A lysine, long and positively charged, sits just beyond a helix bearing alanine and leucine on this target, a helix-turn-helix DNA binding protein. The binder is an 89-residue minibinder. Every structure here, and every gain, loss or tie, is a computed estimate rather than a measurement.

Target sequence: MRTPPHVSVKTLRTALKLTLDDVADRIEENTGDRPTRGALSAVESGLRGASVELLAAMEMAFEIEPGSITTTYQPRSTPHASGEEVPA

Starting binder: DLIEKLNKILDALDYREEILEELEEEYDSESIKQLKRQVRAMKAVIRRVKSRIETGSLSKERAKEIDAFLKEIYKIIIEQYEWIIEEFQ

Predicted structure:
């Protein structure tokens, strides 16, 4: 199933005037673990995927409905027979 | 002005949500449910941006940021319409 067009996480964060540190602080408060700014930046830019748990934490940090954040993690076309799975 | 642009985008998102509710009656699709959540999230963020403008001062730099945000939202609204047509037509 293909991913529908969606607003990027970065766009939502900057519209809310939240810094990456603000988001990391809120995530630490909610989960006990603090992601790095680099990890958050990479996820919001679509450079890497995020776990369901991290996405949920980001949605809480943004104060938006659970399940609202969609990220696209597009594996490069690698024509291997293995059909490797890419984490979400 | 920015408030007028924010209101126009909210109206467009309200209309999109109505369309998605109608589609949900015909299709039991997780994609439709996800699109609805995205639309509601965009509305929530836009309302908070609007409230901050109405209650505070607005710098030229912030105004440019908000304008770029609205342009991105408008682009997404059009792309979602095209996606819906391809997916359910």
């Amino acid at each position: 199933m293909r991913t529908p067009p969606h607003v990027s996480v970065k766009t939502l964060r900057t519209a809310l005037k939240l810094t990456l540190d603000d988001v990391a602080d809120r995530i630490e408060e909610n989960t006990g673990d603090r992601p790095t700014r680099g990890a958050l930046s990479a996820v919001e830019s679509g450079l890497r995927g995020a776990s369901v748990e991290l996405l949920a934490a980001m949605e809480m940090a943004f104060e938006i409905e659970p399940g609202s954040i969609t990220t696209t993690y597009q594996p490069r076309s690698t024509p291997h027979a293995s059909g490797e799975e890419v984490p979400a | 002005d920015l408030i007028e642009k924010l209101n126009k985008i909210l109206d467009a998102l309200d209309y999109r949500e109505e369309i998605l509710e109608e589609l949900e009656e015909e299709y039991d699709s997780e994609s439709i449910k996800q699109l609805k959540r995205q639309v509601r999230a965009m509305k929530a963020v836009i309302r908070r941006v609007k409230s901050r403008i109405e209650t505070g001062s607005l710098s030229k730099e912030r105004a440019k940021e908000i304008d770029a945000f609205l342009k991105e939202i408008y682009k997404i609204i059009i792309e979602q319409y095209e996606w819906i047509i391809e997916e359910f037509q």

That lysine is target K17. The binder faces the target with its second helix, which includes positions 30 to 52, and its third, which includes 61 to 87. All mutations are in the binder, and each step is compared with the best design so far.

In the model, do R52E and I76V tighten or loosen the complex? They tighten it, and both carry forward. Binder R52 has no steady contact, whereas E52 forms a salt bridge with target K17, replacing the one from binder E65. The smaller V76 still rests on target H6 and V7. Charge matching is a plausible reason, though neither mutation is tested alone.

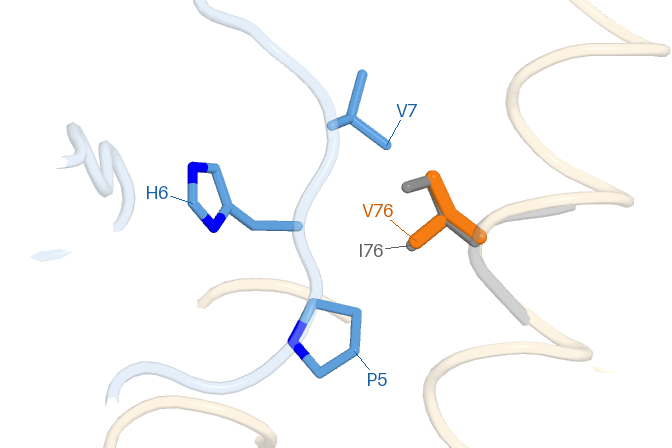
I76V beside target P5, H6 and V7, with the old side chain gray, the new one orange and target residues blue. Only one of the repeated predictions is pictured each time, with dashes for its possible hydrogen bonds; the text follows the consensus of the predictions, so the two can differ.

Would E61A and E79A be expected to raise or lower binding? Neither, most likely, so the best design so far stands. Position 61 has no steady contact either way, and alanine at 79 touches target P5 as glutamate does, suggesting that neither charge is needed.

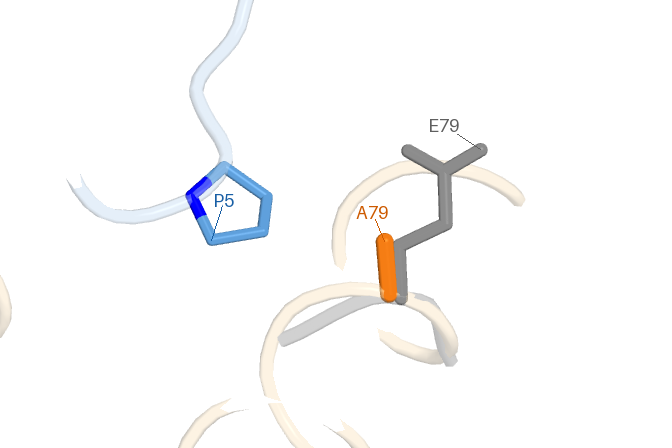
E79A beside target P5.

True or false: R40S and E87A change predicted binding very little. False; it deteriorates. Serine trades the salt bridge from binder R40 to target E65 for a hydrogen bond, and alanine gives up the one from binder E87 to target R2. Either lost charge pair could be responsible.

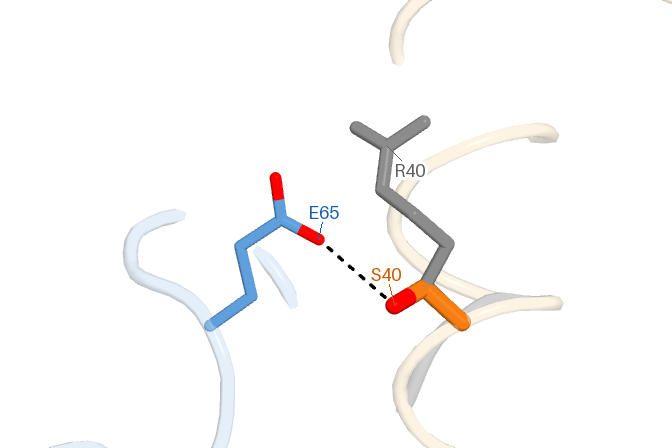
R40S beside target E65.

Do R40D and W83Y tighten or loosen the modelled complex? They loosen it. Aspartate loses the bridge to target E65 and brings the same charge as that residue. Tyrosine keeps tryptophan's packing on target R2, P4 and P5 and adds a hydrogen bond to the R2 backbone, so suspicion leans toward position 40.

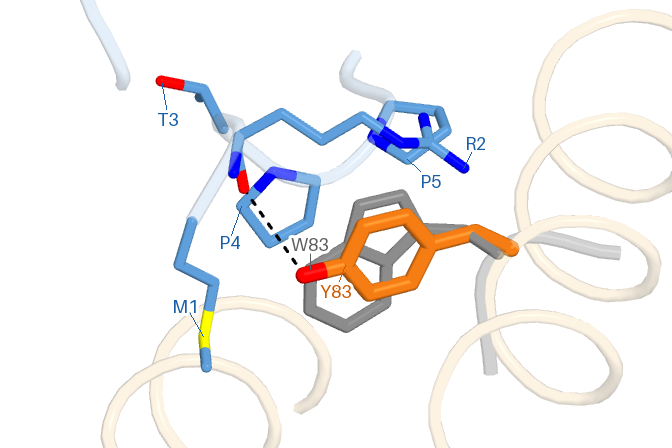
W83Y beside target M1 through P5.

Should F69W and V76M raise or lower predicted binding? They lower it sharply. Tryptophan still covers target T11 and A15, and methionine adds target P5 to H6 and V7, but binder V49 leaves target A15. The larger side chains may keep the helices from settling.

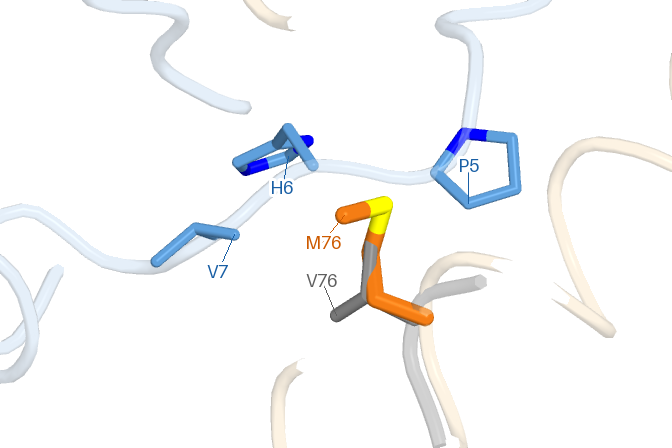
V76M beside target P5, H6 and V7.

True or false: E30P and R62L have little effect on computed binding. False; it falls steeply. Binder R62 hydrogen-bonds to the backbone of target T14 and A15 and lies against K17. Leucine cannot make those bonds and only grazes K17. Proline gains contact with target M1 but can strain a helix, so both mutations are suspect.

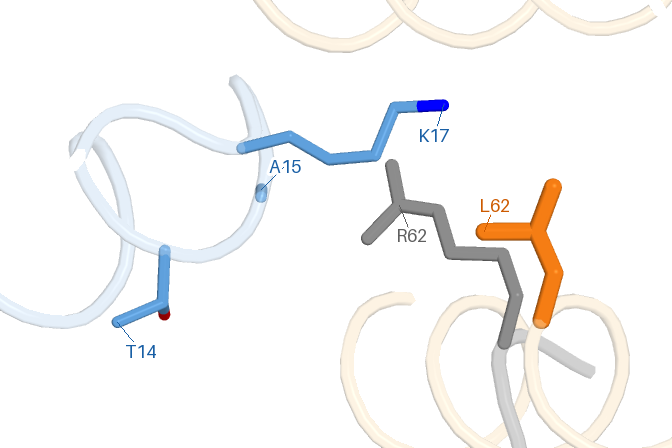
R62L beside target T14, A15 and K17.

In the model, do L35Y and F69I tighten or loosen the complex? Neither; it is about the same, and the pair is not kept. Tyrosine loses most of leucine's contact with target P4, while isoleucine holds target T11 and A15 and adds T14. Both may be tolerated, or their effects may cancel.

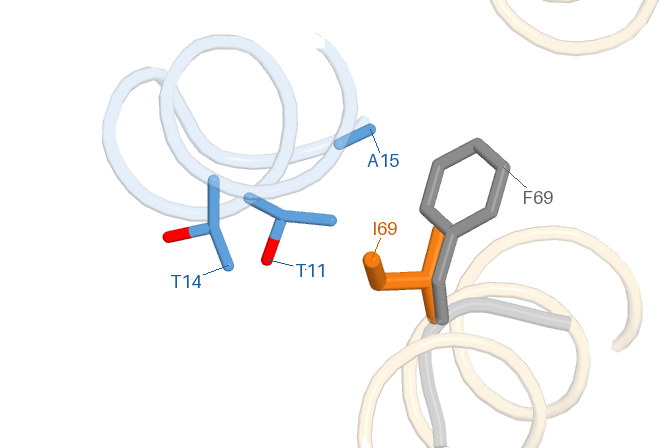
F69I beside target T11, T14 and A15.

Would R48I and V76F be expected to raise or lower binding? Lower it, by a wide margin. Isoleucine keeps contact with target L16 but loses arginine's salt bridge to target E63 and its bonds to the backbone of target F62 and E63. Phenylalanine reaches target P5, yet binder I73 leaves target V7. Lost polar contacts and crowding could both contribute.

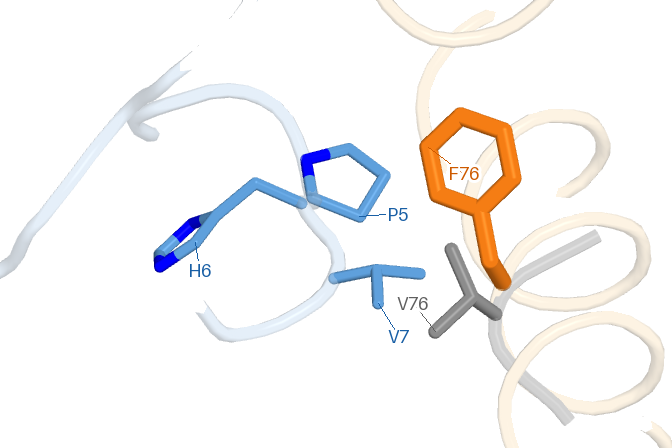
V76F beside target P5, H6 and V7.

True or false: V45F and V76I change predicted binding very little. False; it deteriorates badly. Binder V45 rests on target L16, while phenylalanine also reaches target L12, F62 and I64, and binder V49 loses target A15. Isoleucine restores the starting residue with the same contacts, so an oversized ring at 45 is the likelier, though unproven, cause.

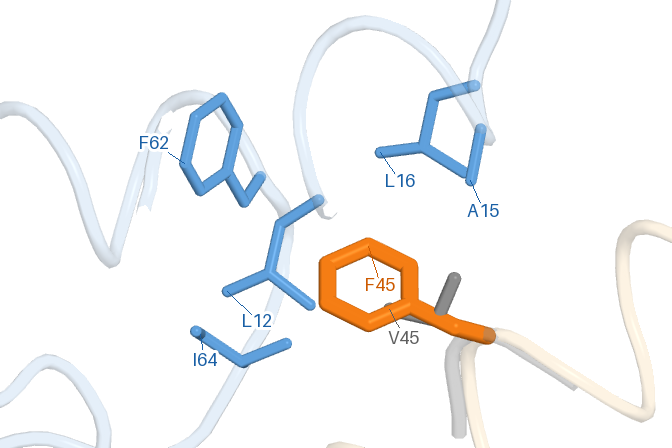
V45F among target L12, A15, L16, F62 and I64.

Do E30Q and Q80G tighten or loosen the computed complex? They loosen it. Position 30 loses only a faint touch on target M1. Binder Q80, however, lies against target P5 and hydrogen-bonds to its backbone. Glycine gives up nearly all of this and favors helices poorly, which may explain the decline.

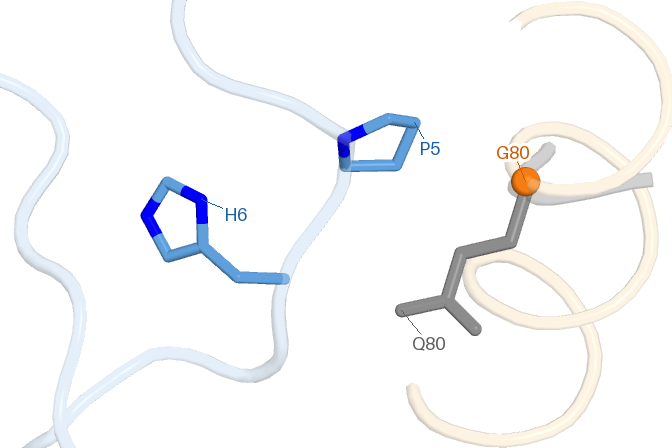
Q80G beside target P5 and H6.

Are R37V and R62L likely to raise or lower binding in the model? They lower it. Valine touches target G67 and S68 but loses arginine's hydrogen bond to the G67 backbone and its contact with target E65. Leucine again drops the bonds to target T14 and A15. Both sites probably want a long hydrogen-bond donor.

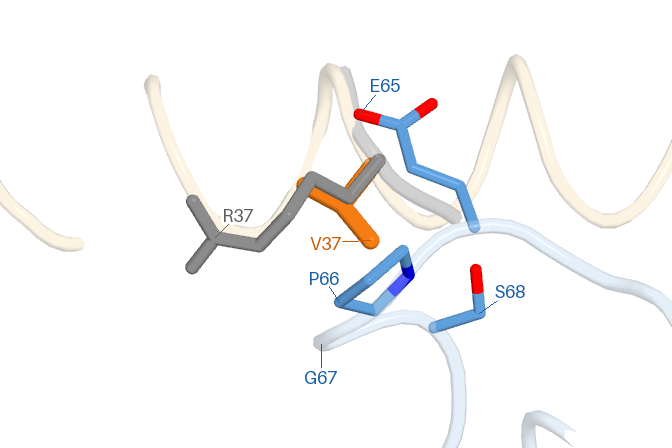
R37V beside target E65 through S68.

True or false: A41W and W83L barely alter predicted binding. False; it is far poorer, and the model cannot place the binder reliably. Beforehand, the small binder A41 sits against target I64, and binder W83 spans target R2, P4 and P5. Tryptophan may not fit at 41, and leucine may cover too little at 83, but no contacts are available to decide.

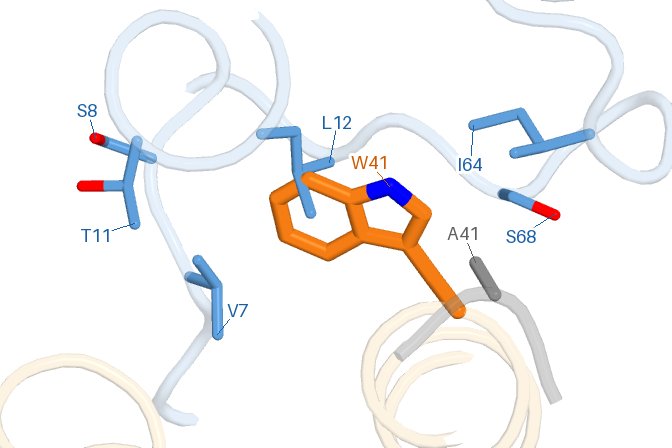
A41W laid onto the earlier design's pose, among target V7, S8, T11, L12, I64 and S68.

In the model, do R62G and E79R tighten or loosen the complex? They loosen it greatly. Glycine, like leucine, loses the bonds to the backbone of target T14 and A15, while arginine at 79 keeps the contact with target P5. The recurring loss points toward binder R62.

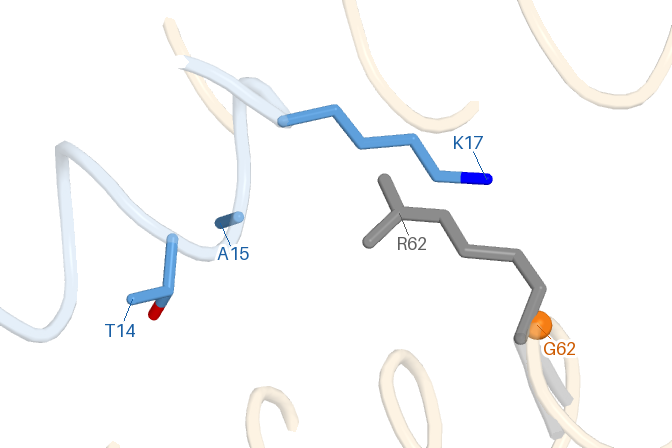
R62G beside target T14, A15 and K17.

Would R40P and E87A be expected to raise or lower binding? Lower it, most likely. Proline touches target E65 without pairing with its charge and may distort the second helix, while alanine again loses target R2. Serine, aspartate and proline at 40 all lack the positive charge, and all appear in poorer designs.

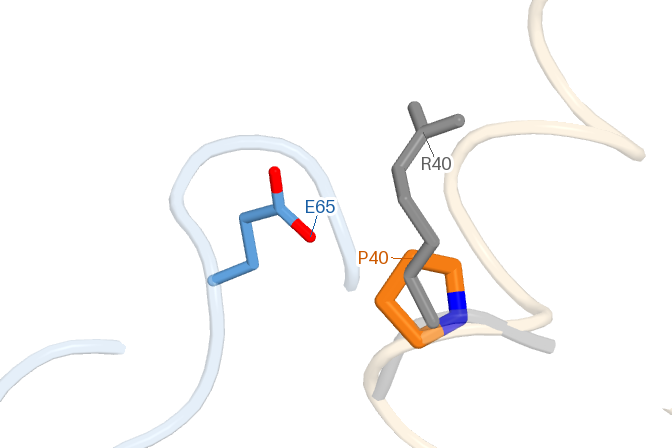
R40P beside target E65.

True or false: Q38H and E87H change predicted binding very little. False; it improves, and both join the best design so far. Binder H38 keeps contact with target H6, adds V7, and swaps a hydrogen bond to target T70 for bonds to the backbone of target V7 and S68. Its ring may help by bridging these stretches of loop. Binder H87 exchanges the salt bridge to target R2 for packing on M1, so that bridge seems dispensable. The credit cannot be divided.

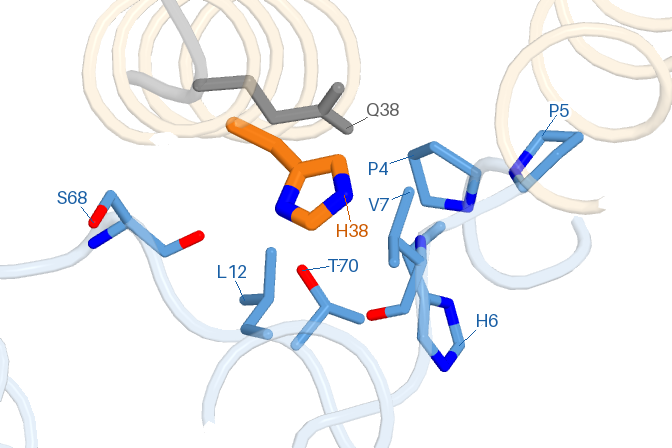
Q38H near target H6, V7, S68 and T70.

Do R62L and V76R tighten or loosen the modelled complex? They loosen it severely, leaving no trustworthy arrangement to inspect. Leucine cannot supply the bonds to target T14 and A15, and arginine puts a long, charged chain where valine nestles against target H6 and V7. Either could unsettle the interface.

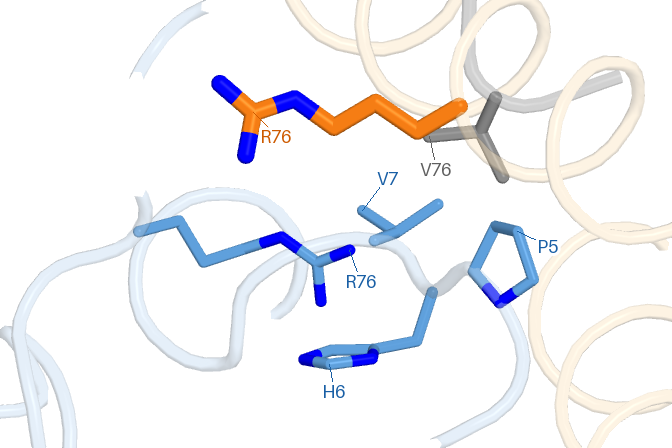
V76R laid onto the earlier design's pose, near the target's P5, H6, V7 and R76.

Should E52L and F69S raise or lower predicted binding? They lower it heavily, and the binder shifts position. Leucine loses the salt bridge to target K17 and only brushes L16. Serine keeps target A15 and hydrogen-bonds to T14 but leaves T11. That bond seems poor compensation for a charge pair and a hydrophobic cover.

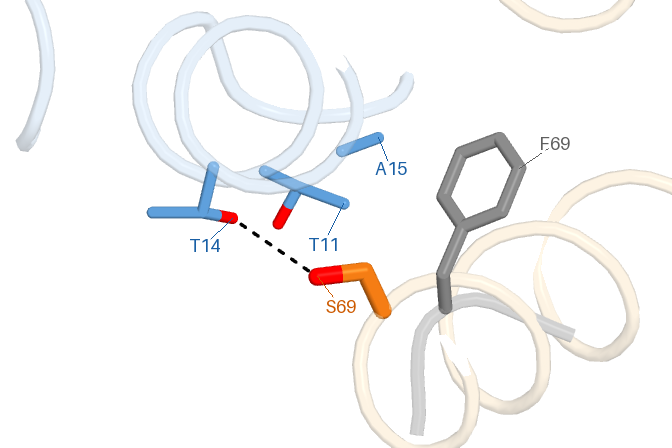
F69S beside target T11, T14 and A15.

True or false: R37Y and F69L leave computed binding nearly unchanged. False; it declines. Tyrosine loses arginine's contacts with target E65 and G67, and position 37 is left with a bond from its backbone to target S68. Leucine touches target T11, T14 and A15, as isoleucine does in the earlier tie, hinting that position 37 matters more here.

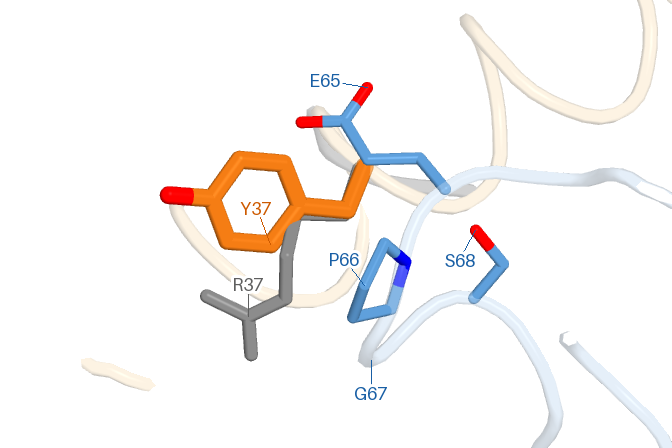
R37Y beside target E65 through S68.

The best design overall carries Q38H, R52E, I76V and E87H. It is predicted to bind far better than the starting binder, with a confidently modelled interface.

Final binder: DLIEKLNKILDALDYREEILEELEEEYDSESIKQLKRHVRAMKAVIRRVKSEIETGSLSKERAKEIDAFLKEIYKVIIEQYEWIIEHFQ

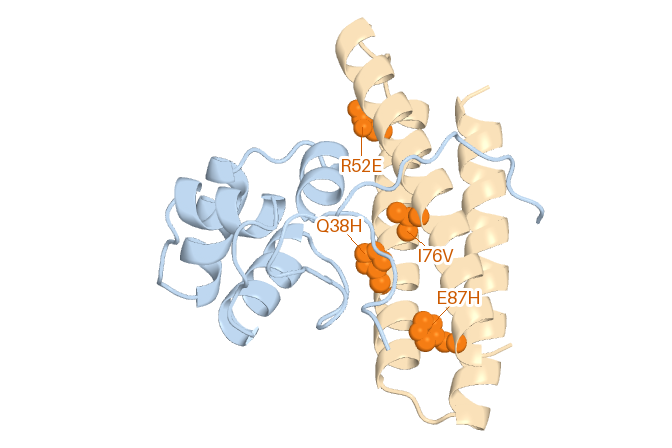
The whole final complex, with the target pale blue, the binder pale orange and side chains that differ from the start as orange spheres.

Since the mutations come in pairs, the lessons for single positions are inferences. The predictions favor a compact hydrophobic center: binder A41 against target I64, V45 against target L12 and L16, and V76 against target H6 and V7. Position 69 suits phenylalanine, or perhaps isoleucine, over target T11 and A15.

Around that center, they favor matching charges and bonds to the target's backbone. Binder E52 pairs with target K17, R40 with target E65, and R48 with target E63. Binder R62 bonds to target T14 and A15, R37 to target G67, H38 to target V7 and S68, and Q80 to target P5. Binder W83 and H87 cover the start of the target chain, while 61 and 79 appear to tolerate alanine.

The predictions argue against added bulk at 41, 45 or 76, against stripping the side chain from 80, and against replacing the arginines at 37, 40, 48 and especially 62.